Antibody Fv variants against the arsenical resistance operon transcriptional repressor ArsD

Target, bacterial ArsD: MKKLTIYDPAMCCPTGVCGTDVDTKLVQLASFLGALDKSVFEVNRYGLTTEPAQYVSNVQVATMLKSEGVDVLPLVFLNDELLFSKDYPTVPTLSSKLGLASFSLFNK

Starting Fv, numbered sequentially along each chain: VH: EVQLVESGGGLVQPGRSLRLSCTASGFTSSNDYNSWVRQAPGKGLEWVAEINKNKHSFHTEYAESVKGRFTISRDDSKSIVYLQMNSLRTEDTALYYCTRMYFGVGDDDSGPFYEVEVWGKGTTVTVSS VL: DIQMTQSPSSVSASVGDRVTITCRASQSVSYGLNWYQQKPGKAPKLLIYAASPLASGVPSRFSGSGSGTDFTLTISSLQPEDFASYFCQQRYTIPRTFGGGTKVEME

The predicted pose of the binder on its target:
């Protein structure tokens, strides 16, 4: 089981649909995460205002927050490896890091 | 250490507009969370609106009772948060607080971070004919 | 919307008493619950965020516990400055609903 863990910034709208504003990148990411095979991936997503204990208990996250502040968020881990920081990945980039088959127009 | 001062309240007739301002003293941060909360005389607290900036865009949210009539915005160059209130109704009568929430960098005693939330003293809006 | 039901609506207590206030959400809010103190004529003050951590400068006689739907604020030994109104707010989702409040009054 591969563990994908996302540490969101405070008051993040992880679905990308908040109020009248739509963040297409977050909508695509949320849809992709929801479609992952749950027999292969465990997806954990934490909010800073709702699950702060998770940020404290992960030593790497806590160290980065102390040294760089909350601007280091979001943080995306695969198992214990940090894959992305400071910004969310695009779906193609994350899919590649997860080892999933995807279209690549440049790998013919 | 951060202080918030609201202004722009007053007495207005139904259907009119007001703009509230919330001026922050101290330092400005684009990575904070701002909201408006109102309290009608002798009543509890009602969340009205919020704004925060992520690295891509501003996110704004509104209570259903004010959606379409109120607009929250911020001007980071002036350290001001605004609440534009249009089509005011008598039920909008309240003391309006602005709030600011952010995370401070922790130390050996507080851990890696801590939450700070600051409230202003409020500005009164009275809507009556 | 998530409704926050706070009880009791008021409590009469004496200095030194243990005071317990509860807040129940109509659906799970995880740990996304704040507690505030409001004294007459003053703005609310954050006491506890995310169910249990104390805000800066808040005395250790205040404690918060719970998760999901049921939350408790406890004042272990009431002090004269603790006579005030207390309310919870869920911050899990929009709208960020408040509880109806609990007034702690001198007996």
């Amino acid at each position: 089981m591969k563990k994908l863990t996302i540490y969101d910034p405070a008051m993040c709208c992880p679905t990308g649909v908040c109020g009248t504003d739509v963040d297409t990148k977050l909508v695509q990411l949320a849809s992709f995460l929801g479609a992952l095979d749950k027999s292969v991936f465990e997806v954990n997503r934490y909010g800073l205002t709702t699950e702060p204990a998770q940020y404290v208990s992960n030593v790497q996250v806590a160290t980065m927050l102390k040294s760089e502040g909350v601007d280091v968020l979001p943080l995306v881990f695969l198992n214990d490896e940090l894959l992305f920081s400071k910004d969310y990945p695009t779906v193609p980039t994350l899919s590649s890091k997860l080892g999933l088959a995807s279209f690549s127009l440049f790998n013919k | 250490e951060v202080q918030l001062v609201e202004s722009g309240g007053g007495l207005v007739q139904p259907g009119r507009s007001l703009r509230l301002s919330c001026t922050a003293s101290g330092f400005t941060s684009s990575n904070d969370y701002n909201s408006w909360v109102r309290q009608a005389p002798g009543k509890g607290l009602e969340w009205v609106a919020e704004i925060n900036k992520n690295k891509h865009s501003f996110h704004t949210e509104y209570a259903e009772s004010v959606k379409g009539r109120f607009t929250i915005s911020r001007d980071d160059s002036k350290s001001i948060v605004y609440l534009q209130m249009n089509s005011l109704r008598t039920e909008d009568t309240a003391l309006y607080y602005c709030t600011r929430m952010y995370f401070g960098v922790g130390d050996d005693d507080s851990g890696p971070f801590y939450e700070v939330e600051v409230w202003g003293k409020g500005t009164t809006v009275t809507v009556s004919s | 919307d998530i409704q926050m039901t706070q009880s009791p609506s008021s409590v009469s207590a004496s200095v030194g008493d243990r005071v317990t206030i509860t807040c129940r959400a109509s659906q799970s809010v995880s740990y996304g619950l704040n507690w505030y103190q409001q004294k007459p004529g003053k703005a609310p003050k954050l006491l506890i965020y995310a169910a249990s951590p104390l805000a800066s400068g808040v005395p250790s006689r205040f404690s918060g516990s719970g998760s999901g739907t049921d939350f408790t604020l406890t004042i272990s030994s009431l002090q004269p400055e603790d006579f005030a109104s207390y309310f919870c707010q869920q911050r899990y989702t929009i709208p960020r609903t408040f509880g109806g409040g609990t007034k702690v009054e001198m007996e």

All structures and outcomes here are computed predictions, not measurements, and real binding may differ.

1. The first replacement was VH F103Y in CDR-H3, where the phenylalanine rested against target A10, L48, T49 and V70. The variant was a better predicted binder and became the running best. The tyrosine stayed against target A10, L48 and V70 but no longer met T49. Its hydroxyl showed no hydrogen bond to the target in this model, so the contacts left the gain unexplained.

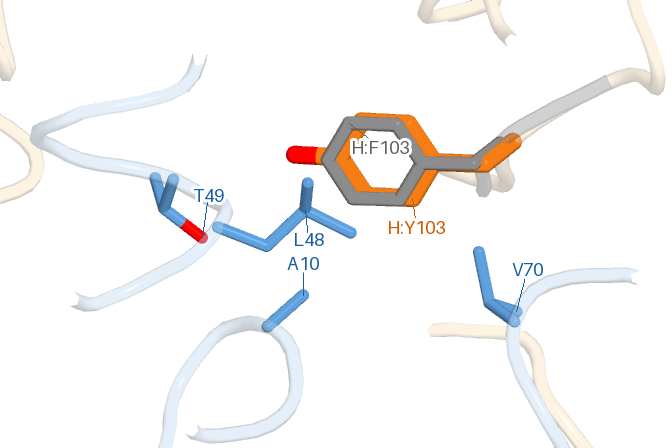
VH F103Y, with the old side chain in gray, the new one in orange, and target A10, L48, T49 and V70 in blue. These views use one predicted model apiece and draw its polar contacts as dashes; the text follows the consensus of the predictions, so the two can differ.

2. VL Y92F removed the hydroxyl from a CDR-L3 tyrosine lying against target T50. Predicted binding was about the same, and the running best stayed. Phenylalanine made the same contact, which suggests that the ring was enough for it.

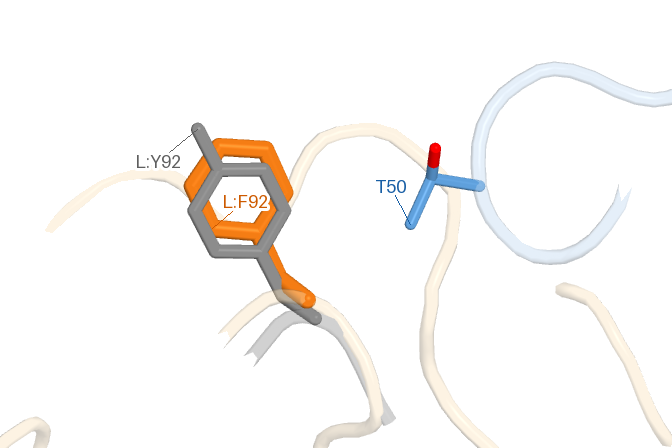
VL Y92F beside target T50.

3. This step, VH D107I/VL V29F, changed a CDR-H3 aspartate that grazed target K66 and a CDR-L1 valine that grazed target T50. The result was a far poorer predicted binder and was dropped. The complex could not be modelled reliably, leaving no new contacts to read. Losing a negative charge near the lysine or crowding CDR-L1 with a ring might have been responsible.

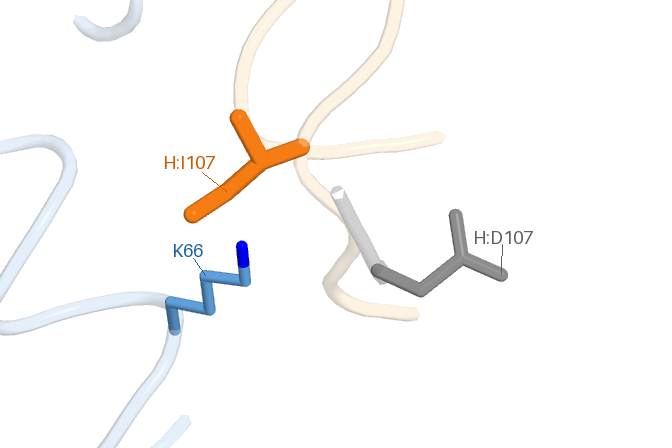
VH D107I near target K66, with the variant laid onto the earlier design's pose.

4. In VH N31Y/V105G, the CDR-H1 asparagine had been hydrogen bonded to target D71, and the CDR-H3 valine had leaned on target K66. The pair gave a poorer predicted binder and was not kept. The tyrosine only brushed D71, and the glycine had no lasting target contact. Each replacement gave up an interaction, so either or both could have caused the decline.

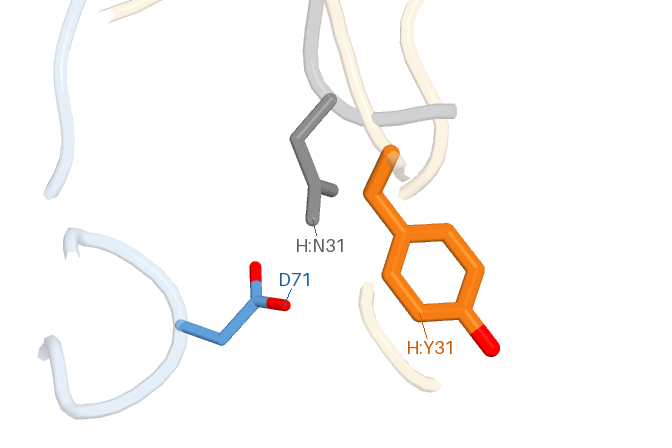
VH N31Y next to target D71.

5. VH K55R/V105F changed that valine again, along with a CDR-H2 lysine that lay against target K86 and hydrogen bonded to the backbone of target D71 and K86. This was a better predicted binder, and both replacements were carried forward. The arginine kept the packing without those bonds, and VL S30 lost its bond to the target T50 backbone. VH F105, however, spread across target L65, K66 and G69. Its broader nonpolar contact plausibly outweighed the losses, though it was not tested alone.

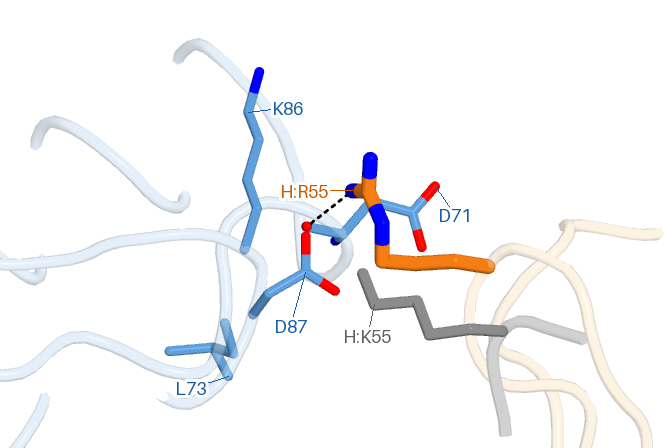
VH K55R with target D71, L73, K86 and D87.

6. VH N52L replaced a CDR-H2 asparagine in marginal contact with target M11. A better predicted binder resulted and took over as the running best. The leucine settled against target M11 and C12, whose largely nonpolar, sulfur-containing side chains probably suited it better than an amide. VH N31 gained packing and a backbone hydrogen bond at target A10, and VH Y33 bonded to the target M11 backbone. In exchange, VH K67, M101 and Y103 lost their packing with target T20, M11 and A10, respectively.

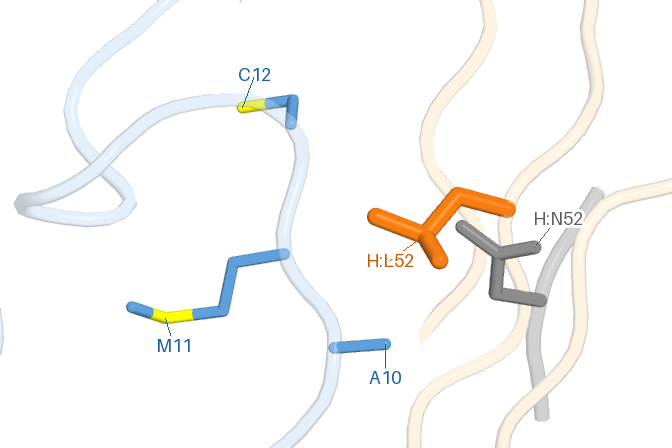
VH N52L alongside target A10, M11 and C12.

7. Next came VH R55K/P112F. By now the arginine hydrogen bonded to the backbone of target D71, L73 and K86 and pressed against D71 and K86, while the CDR-H3 proline touched target V56. The variant was a better predicted binder and became the running best. Lysine kept those bonds and the packing with D71, whereas the phenylalanine found no consistent target partner. The contacts did not account for the gain, and neither replacement can take the credit alone.

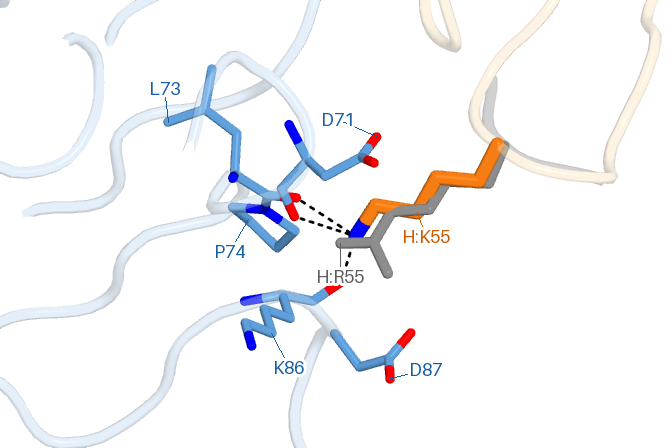
VH R55K among target D71, L73, P74, K86 and D87.

8. VL Y31E altered a CDR-L1 residue whose backbone hydrogen bonded to the backbone of target T50. It made an essentially equivalent predicted binder and was not adopted. Glutamate preserved the bond, probably because a link between main chains depends little on the side chain as long as the loop holds its shape.

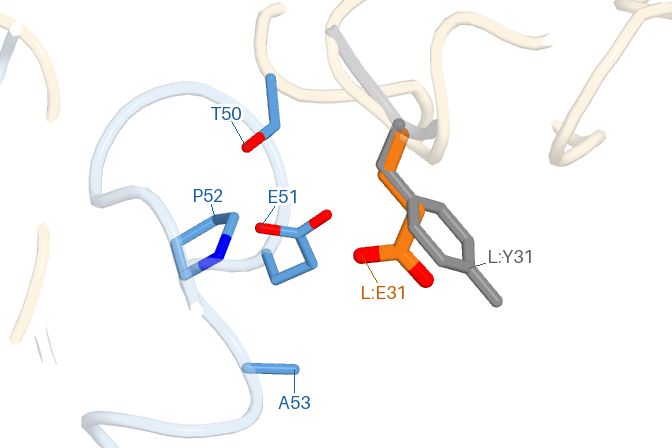
VL Y31E with target T50, E51, P52 and A53.

9. Both replacements in VH S30D/Y33G fell in CDR-H1. The serine had hydrogen bonded to target D71, and the tyrosine had covered target A10 and M11 while bonding to T49 and the M11 backbone. This far poorer predicted binder was discarded. No trustworthy arrangement of the complex emerged. Likely causes were repulsion between the new aspartate and target D71, the gap left by the ring, or both.

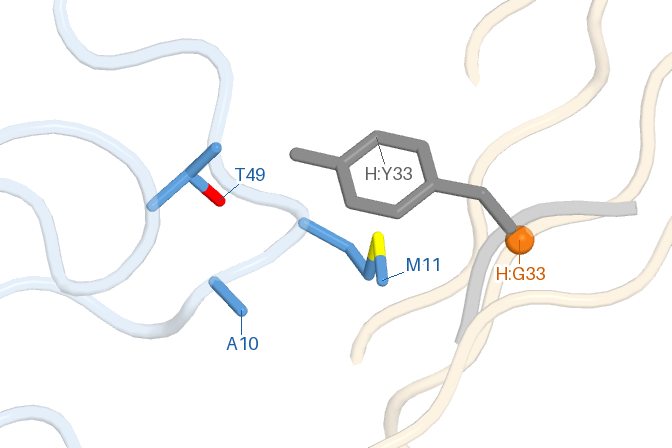
VH Y33G with target A10, M11 and T49.

10. VH H59F/VL S30P involved a CDR-H2 histidine that skimmed target D21 and a CDR-L1 serine bonded to target E51 and the T50 backbone. The running best stood, as the variant was a much poorer predicted binder. Phenylalanine reached target C12, but proline, which cannot donate a hydrogen bond, kept only faint contact with E51. Among other shifts, VH N31 gained a bond to target D71 while VH K55 lost its own, and VH L52 moved from target C12 to A10. Losing the serine's bonds may have mattered, though the phenylalanine could also have displaced the leucine.

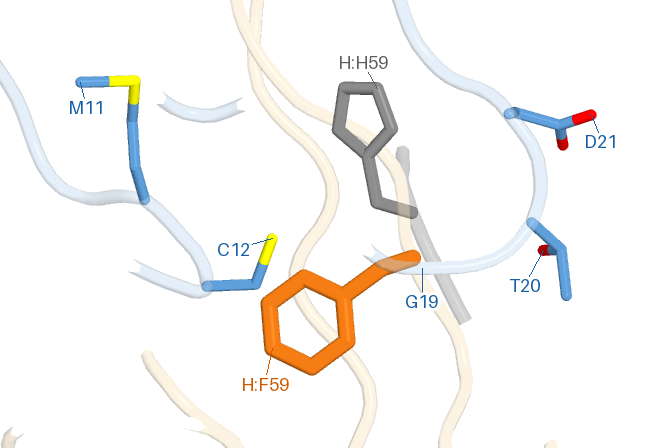
VH H59F near target M11, C12, G19, T20 and D21.

11. VH S110G removed a CDR-H3 side chain that had no regular contact with the target. The variant was neither a clearly better nor a clearly poorer predicted binder, so serine stayed. Glycine did not engage the target either, consistent with a position that contributed little.

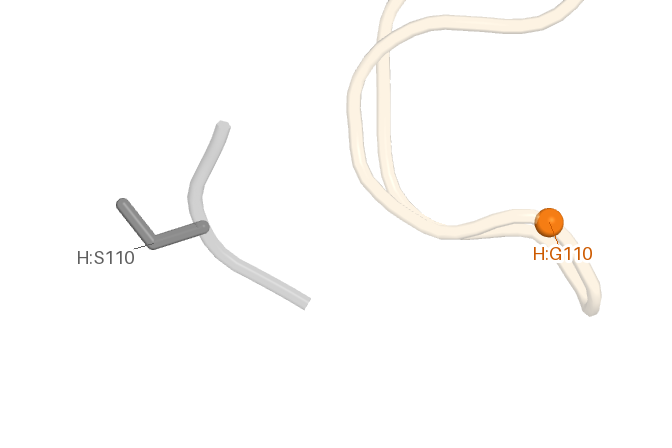
VH S110G, with the old binder laid onto the new pose and no target residue close enough to draw.

12. VH F105Y added a hydroxyl to the CDR-H3 ring that sat against target L65. It yielded a poorer predicted binder, and phenylalanine was retained. The tyrosine traded that packing for a hydrogen bond to the target V70 backbone. VH N31 also lost its hold on target A10 and V70, although VH H59, M101 and Y103 gained contacts. Satisfying the hydroxyl may have pulled the ring out of a more favorable nonpolar fit.

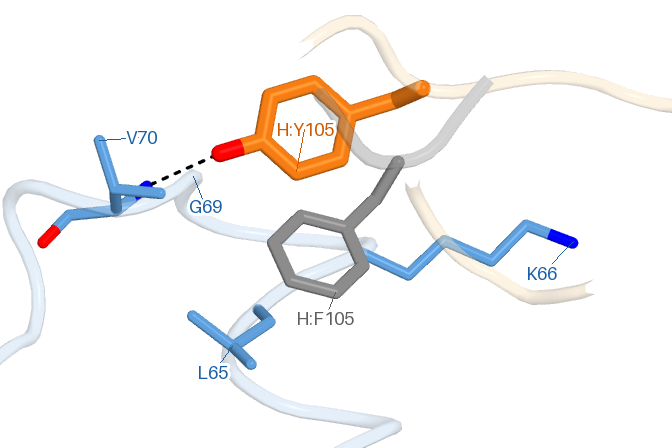
VH F105Y with target L65, K66, G69 and V70.

13. VH L52N/Y103F restored the starting residues at both positions. The leucine had contacted target M11 and C12, and the tyrosine by now lay against target L48 and T49 with a hydrogen bond to T49. The combination was a far poorer predicted binder and was set aside. Asparagine had no persistent target contact, phenylalanine met target A10, L48 and V70 without the bond, and VH N31 and Y33 lost their bonds to the target backbone. This agreed with steps 1 and 6, where tyrosine and leucine had each helped separately.

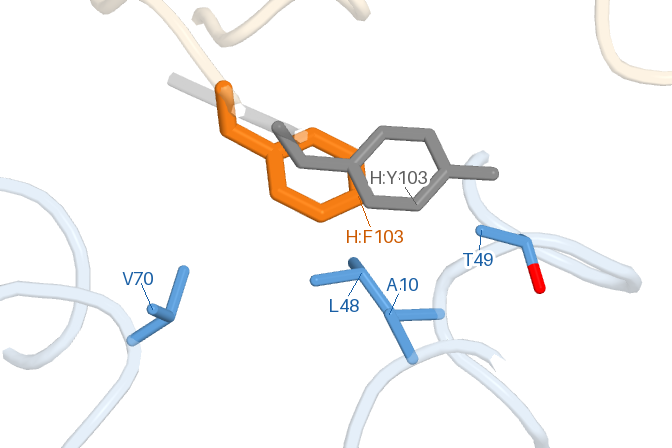
VH Y103F with target A10, L48, T49 and V70.

14. In VH N31D/VL Y31S, the asparagine had touched target A10 and V70 and bonded to the A10 backbone, while the tyrosine had made its main-chain bond with target T50. A much poorer predicted binder came out, leaving the running best in place. The aspartate sat close to target D71, the serine scarcely reached T50, and VH S30 lost its bond to D71. Contacts with target M11 and C12 were disturbed too. Repulsion between the carboxylates was a likely cause, but the VL replacement may have shared the blame.

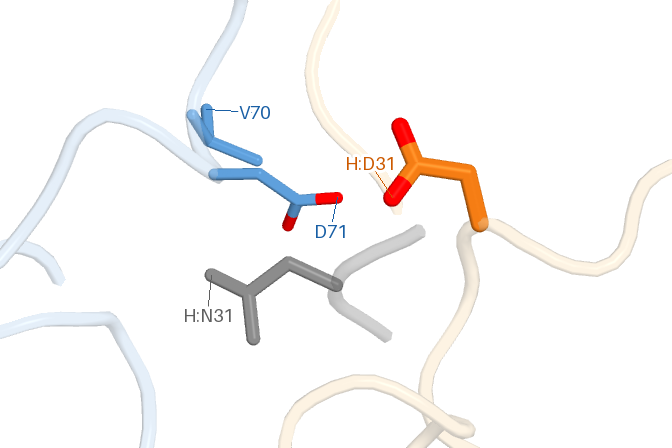
VH N31D near target V70 and D71, with the old binder laid onto the new pose.

The overall best came from step 7. It differed from the start by VH N52L/F103Y/V105F/P112F and was a far better predicted binder, with a confidently modelled interface.

Final Fv: VH: EVQLVESGGGLVQPGRSLRLSCTASGFTSSNDYNSWVRQAPGKGLEWVAEILKNKHSFHTEYAESVKGRFTISRDDSKSIVYLQMNSLRTEDTALYYCTRMYYGFGDDDSGFFYEVEVWGKGTTVTVSS VL: DIQMTQSPSSVSASVGDRVTITCRASQSVSYGLNWYQQKPGKAPKLLIYAASPLASGVPSRFSGSGSGTDFTLTISSLQPEDFASYFCQQRYTIPRTFGGGTKVEME

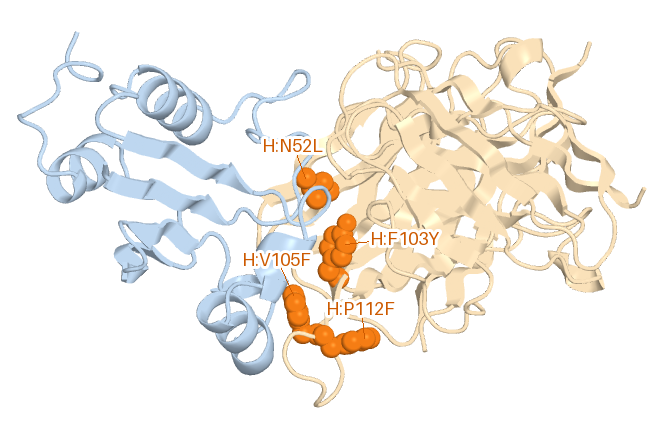
The whole final complex, with the target in pale blue, the binder in pale orange and the side chains that differ from the start as orange spheres.

Against ArsD, the predictions favored nonpolar and aromatic side chains supported by hydrogen bonds, often to the target's backbone. Leucine suited VH 52, against target M11 and C12, and tyrosine suited VH 103, against target L48 and T49. At VH 105, beside target L65, phenylalanine did better than tyrosine. VH Y33 covered target A10 and M11, and either ring served at VL 92, by target T50. VH F113, against target L48, P52 and V56, and VL R96, against target C12, also carried the interface but were never varied. VH F112 had no evident role in it.

Around the acidic target residues D71 and E51, the favored design offered neutral or positive hydrogen bond donors: VH S30, N31 and K55, and VL S30. The predictions argued against acids at VH 30 or 31, glycine at VH 33 or 105, proline at VL 30, and VH D107I/VL V29F. These warnings all came from paired replacements, so the cost of any single one remains an inference.